# Mutating a minibinder against ATP synthase subunit delta

The target is ATP synthase subunit delta from a Gammaproteobacteria bacterium: MPSQSNIARPYAQALFQLALEEGRLAAWHDQLQWLALVADDPQLKELAASPNITPGQIIGLIHEISGDHLDQHGRNLVQLIVQNGRLSAVGEIASAYAELRAEAEKTITASMITATPIDESQRQGFQTALKSKLGRVVELEFEVDEELIGGAVIRAGDWVVDGSVKAQLDRLVGAIGS

The starting minibinder is: MSRRRRRRRRRRRELLVIMRFILAFLIRLFFEAAEEEDGEEAEALRRMIDELLNRIVEVEEEDEREAEEEQ

All structures and binding effects described here are predicted by computation, not measured.

1. What does L53V do in the binder's second helix? Predicted affinity increases greatly, and this design becomes the template for the next step. Leucine lies against target P10 and Y11; valine keeps both and adds target I7. The shorter, branched side chain probably fits this hydrophobic patch more comfortably.

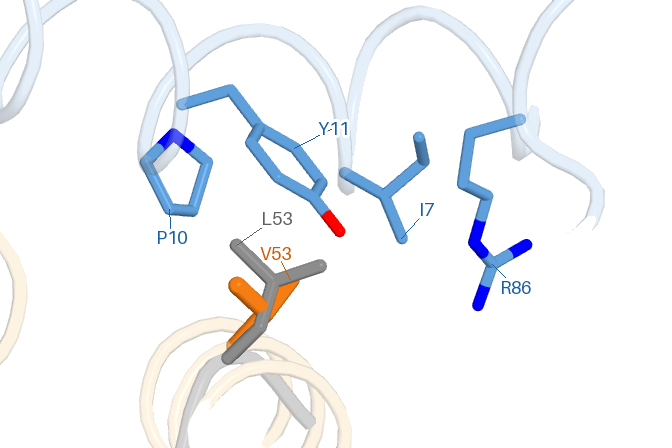
L53V beside target I7, P10, Y11 and R86, with the old side chain in gray, the new one in orange and target residues in blue. The close-ups each come from a single predicted structure, whose polar contacts are dashed; the text goes by what most predictions agree on, which may be fewer bonds.

2. What happens when D50N removes a charge from the second helix? Predicted affinity hardly moves, so the template stays. Aspartate rests against target N84 and forms a salt bridge with target R86. Asparagine keeps the N84 contact and hydrogen bonds to R86 instead, which apparently serves about as well.

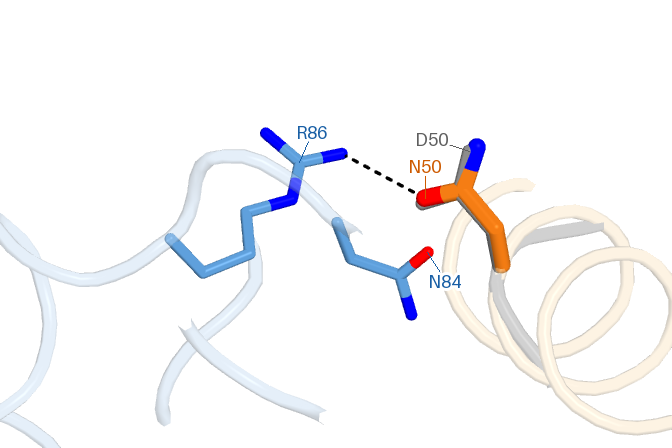
D50N with target N84 and R86.

3. How does the first helix respond to F21M/F31D? The pair is expected to hurt badly and is dropped. Binder F21 only grazes the target, and methionine makes no lasting contact. Binder F31, however, nestles among target W28, H73, N76 and L77. Aspartate hydrogen bonds to H73 and N76 but loses W28 and L77. Putting a charge in place of that ring is the likelier cause, though neither mutation is tried alone.

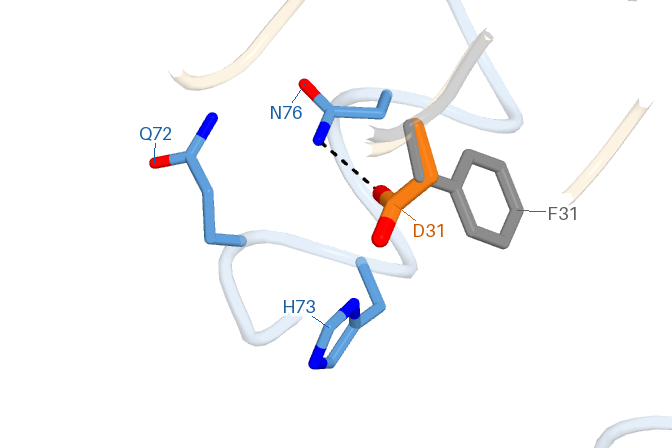
F31D near target Q72, H73 and N76, with the old binder overlaid on the new pose.

4. Does R28K, an exchange of positive side chains in the first helix, matter? It is computed to be roughly neutral and is not adopted. Both residues lean on target L18, but only arginine forms a salt bridge with target E21. That bridge seems to contribute little.

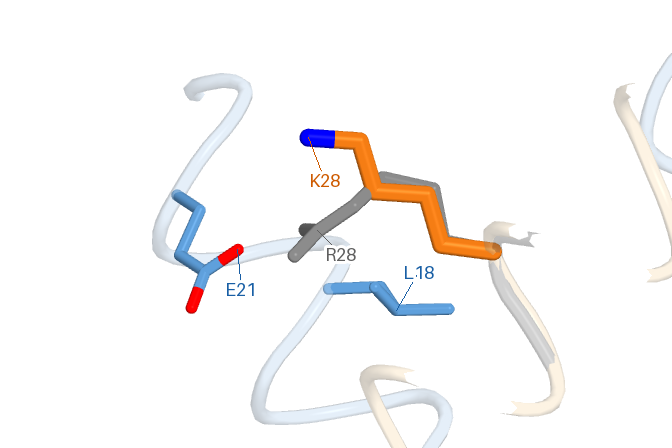
R28K with target L18 and E21.

5. What comes of shortening two first-helix side chains with I27A/E35D? Predicted affinity decreases, and the template is unchanged. Isoleucine spans target L18 and L80, whereas alanine only brushes L18. Glutamate touches target Q72 and hydrogen bonds to H73 and N76; aspartate bonds to Q72 and N76. Since polar contacts survive at position 35, the lost hydrophobic bulk at 27 is the more plausible explanation.

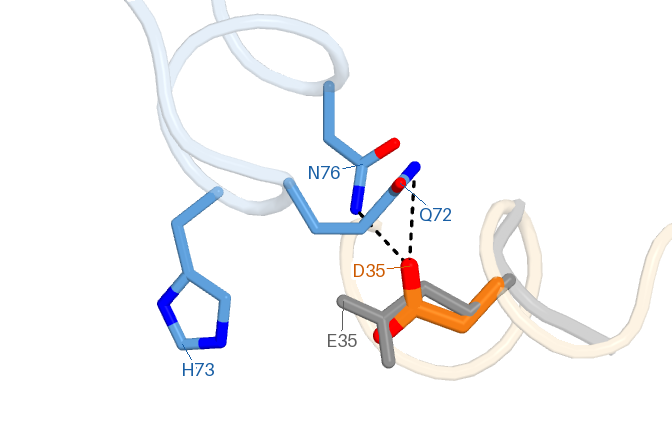
E35D with target Q72, H73 and N76.

6. How does I49M/V53A fare in the second helix? It is computed to be strongly unfavorable and is set aside. Methionine keeps isoleucine's contact with target L80 but loses Y11, while alanine keeps target I7 and Y11 but loses P10. Elsewhere, binder I27 parts from target L80, and binder D50 from target N84. The hydrophobic center may be loosening, but this step cannot divide the blame.

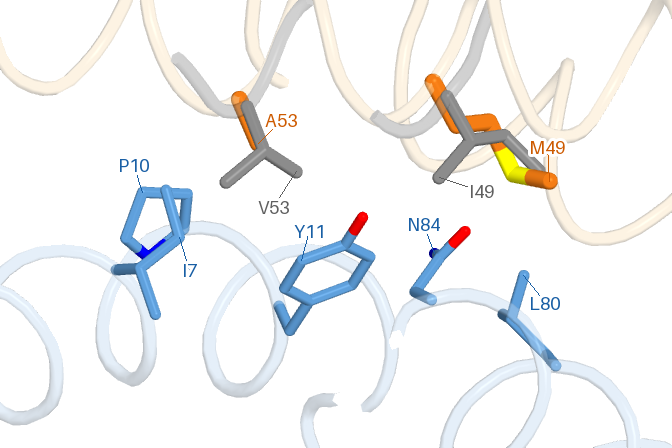
I49M and V53A among target I7, P10, Y11, L80 and N84.

7. What about I49L/D50N? This combination is expected to hurt, so it is not kept. Leucine touches target L80 without reaching Y11, and asparagine again replaces the salt bridge to target R86 with a hydrogen bond. D50N alone was neutral in step 2, which points to I49L. Leucine and isoleucine are the same size, so shape probably matters here.

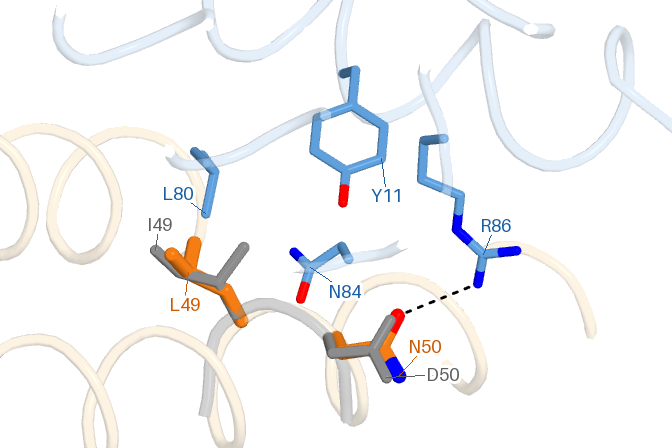
I49L and D50N with target Y11, L80, N84 and R86.

8. Does E64M, toward the end of the second helix, have an effect? Predicted affinity is essentially unchanged, as is the template. Neither glutamate nor methionine holds a stable contact with the target, so the added hydrophobic surface appears to go unused.

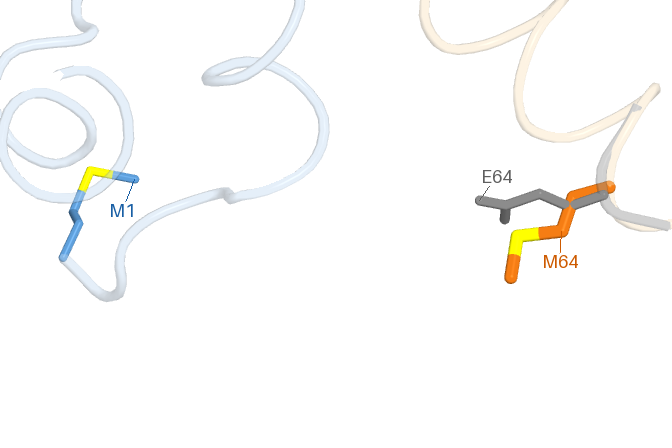
E64M with target M1.

9. What if the first helix changes too, in A24H/E64M? The computed effect is again negligible, and neither mutation is retained. Histidine keeps alanine's contacts with target A14, Q17 and L18 and adds a hydrogen bond to target E21, while binder M64 stays out of contact. Position 24 seems to have room for a ring, but the extra bond brings no evident benefit.

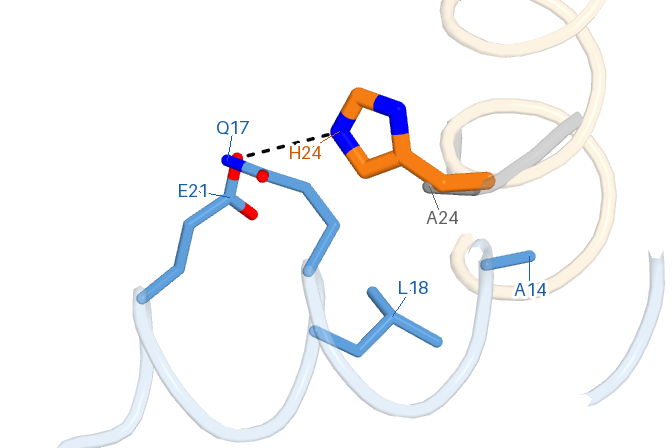
A24H with target A14, Q17, L18 and E21.

10. How does F30Y/V57L, with a mutation in each helix, turn out? Predicted affinity decreases, so the template stands. Phenylalanine lies against target Q79 and L80. Tyrosine keeps L80 and hydrogen bonds to Q79, Q83 and the L80 backbone. Leucine adds target P10 to valine's contacts with N6 and I7. These gains do not explain the decline, and either mutation could be responsible.

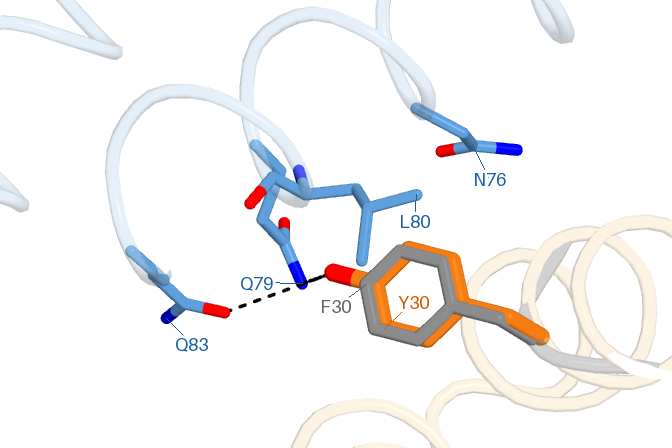
F30Y with target N76, Q79, L80 and Q83.

11. What does F30A do by itself? It is computed to be unfavorable and is discarded. Alanine loses the ring's contacts with target Q79 and L80 and makes no lasting ones of its own. Phenylalanine probably earns its place by covering this part of the target helix.

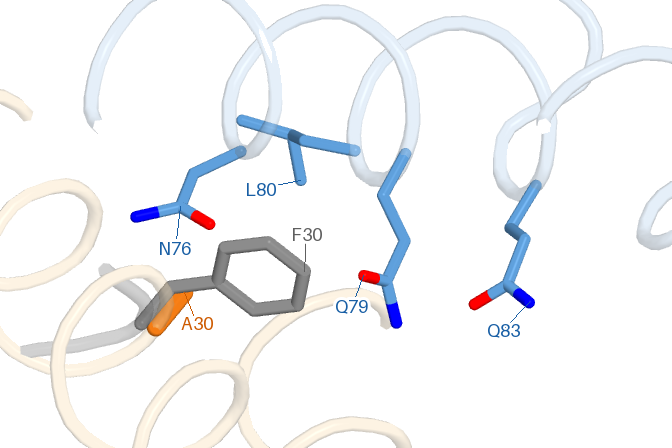
F30A with target N76, Q79, L80 and Q83.

12. What is the effect of R11E/N54Q? The pair is expected to help, and both mutations enter the template. Binder position 11, in the first helix, has no persistent target contact before or after. In the second helix, asparagine's hydrogen bond to target R86 gives way to a glancing touch from glutamine. The contacts do not account for the gain. An acid might ease repulsion in the binder's arginine-rich opening stretch, but neither mutation is isolated.

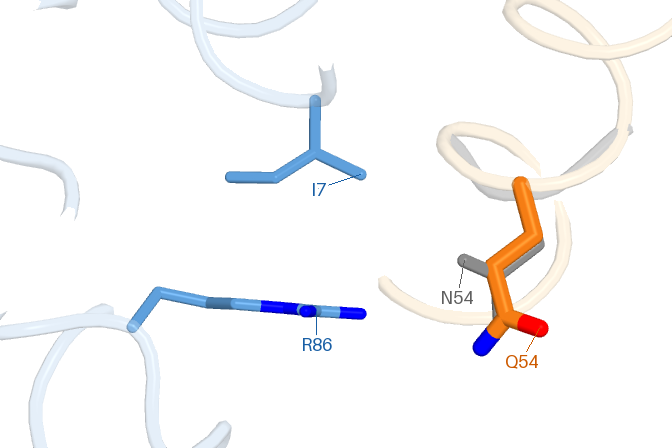
N54Q with target I7 and R86.

13. How does R46H play out in the second helix? Predicted affinity stays about level, and the template keeps arginine. Both side chains sit against target Q83 and N84 and hydrogen bond to N84, with histidine adding a backbone hydrogen bond there. This polar site appears to accept either.

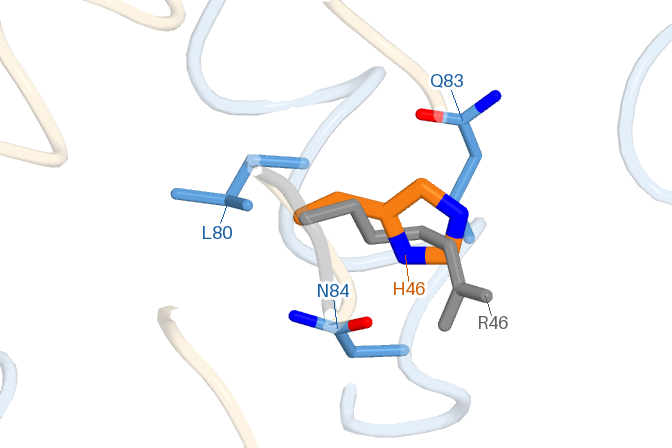
R46H with target L80, Q83 and N84.

14. What happens when V57S makes a second-helix contact polar? It is expected neither to help nor to hurt, and is not carried forward. Valine touches target N6 and I7. Serine gives up I7 but stays beside N6 and hydrogen bonds to its backbone, perhaps an even trade at the edge of the interface.

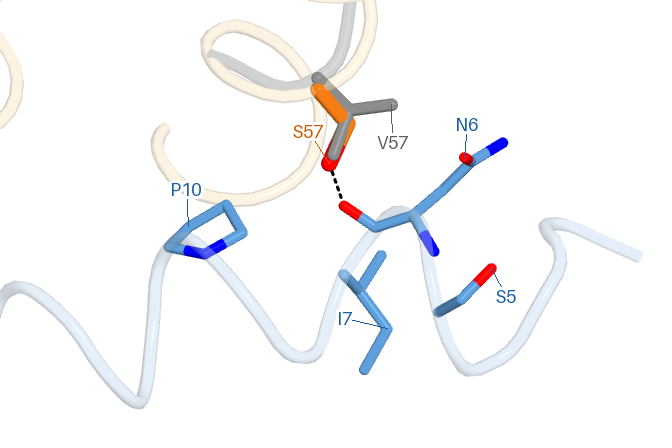
V57S with target S5, N6, I7 and P10.

15. What follows from moving a negative charge along the second helix with I49E/E60Q? Predicted affinity decreases, leaving the template as it is. Binder E49 still touches target Y11 and L80, and gains hydrogen bonds to Y11 and N84 and a salt bridge to R86. Binder Q60 trades a salt bridge with target R9 for a hydrogen bond to the N6 backbone. Meanwhile, binder V53 slips off target I7 and P10. Partly burying a charge may cost more than its new bonds repay, although E60Q could also contribute.

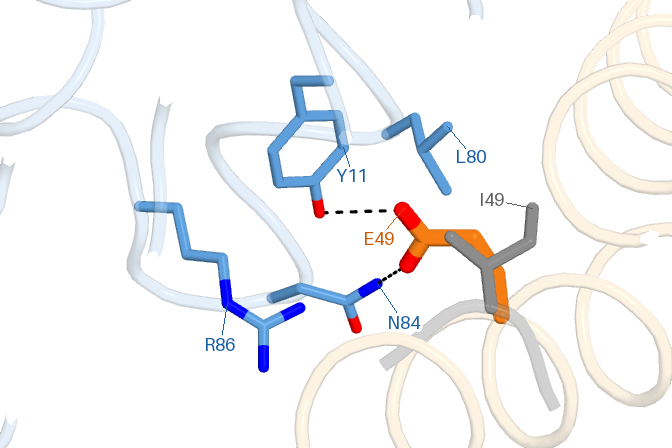
I49E with target Y11, L80, N84 and R86.

16. How do three second-helix mutations, E41R/R46H/V53A, work together? They are computed to be favorable, and all join the template. Binder position 41 stays out of contact, and histidine binds target Q83 and N84 as modelled in step 13, where it was neutral alone. Alanine keeps only target Y11, but binder D50 gains a hydrogen bond to Y11 and binder Q54 reaches target I7. A smaller residue at 53 may let its neighbors settle closer, though the credit cannot be assigned. V53A also appeared in step 6, so that loss may owe more to I49M or to the pairing.

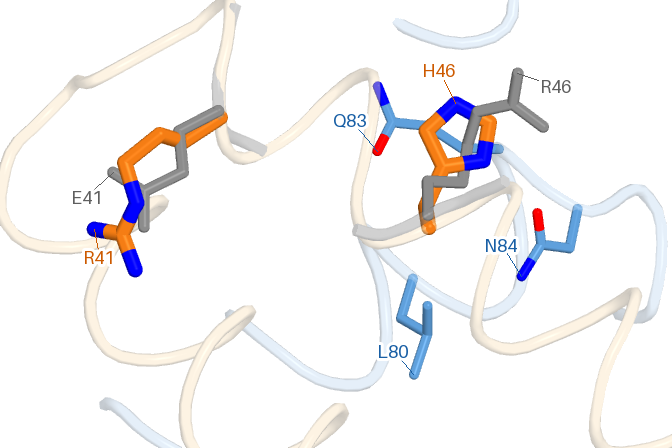
E41R and R46H with target L80, Q83 and N84.

17. What does E14A/A24V/E43D change? Predicted affinity is much the same, so the template is retained. Binder position 14 has no lasting target contact either way. Valine at 24 touches target A14, Q17 and L18, just as alanine does. In the second helix, aspartate hydrogen bonds to target Q83, which glutamate only skims, without an apparent net gain.

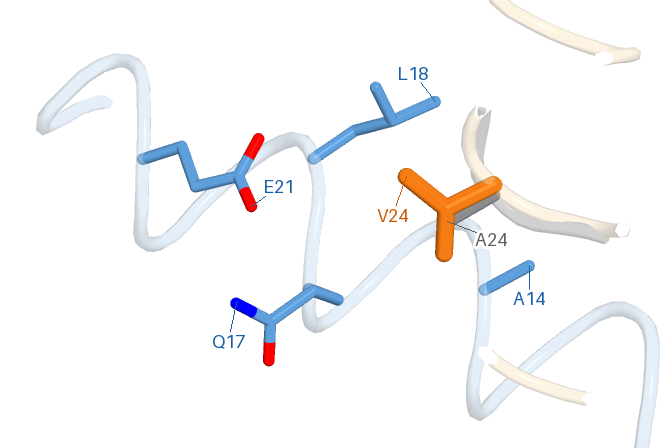
A24V with target A14, Q17, L18 and E21.

The best design overall comes from step 16. It carries R11E/E41R/R46H/L53A/N54Q relative to the start, with much higher predicted affinity and a confidently modelled interface.

Its sequence is: MSRRRRRRRRERRELLVIMRFILAFLIRLFFEAAEEEDGERAEALHRMIDELAQRIVEVEEEDEREAEEEQ

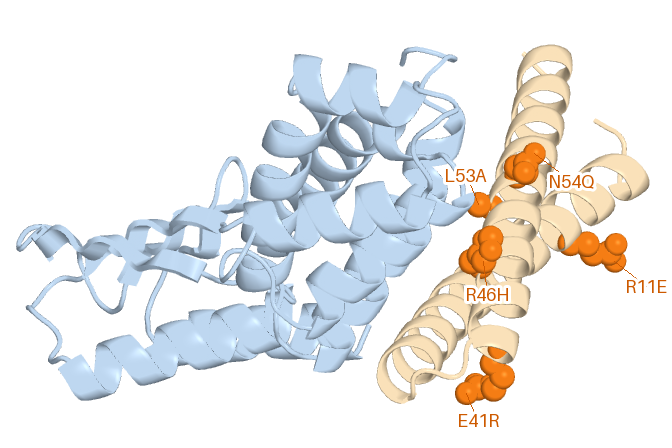
The final complex, with the target in pale blue, the binder in pale orange and side chains that differ from the start as orange spheres.

The predictions favor a hydrophobic center shared by the binder's two helices. The first supplies I27 across target L18 and L80, F30 against Q79 and L80, and F31 beside W28 and L77. The second supplies I49 between target Y11 and L80, where every design with a replacement loses predicted affinity. Binder position 53, facing target Y11, appears to want something smaller than leucine: valine on its own, or alanine in the final combination.

Around this center, the predictions allow more freedom. Binder position 24 accepts alanine, valine or histidine, 28 arginine or lysine, 46 arginine or histidine, 50 aspartate or asparagine, and 57 valine or serine. The final model also keeps binder L23 and I56 against target P10, R20 bonded to target Q13, E35 to target N76 and E60 to target R9, though none of these is tested alone.

The predictions argue against shrinking binder positions 27 or 30 to alanine and against placing acids at 31 or 49, with only F30A shown in isolation. Extra hydrogen bonds repeatedly fail to raise predicted affinity, so they look like a poor reason to give up a well-fitting hydrophobic side chain.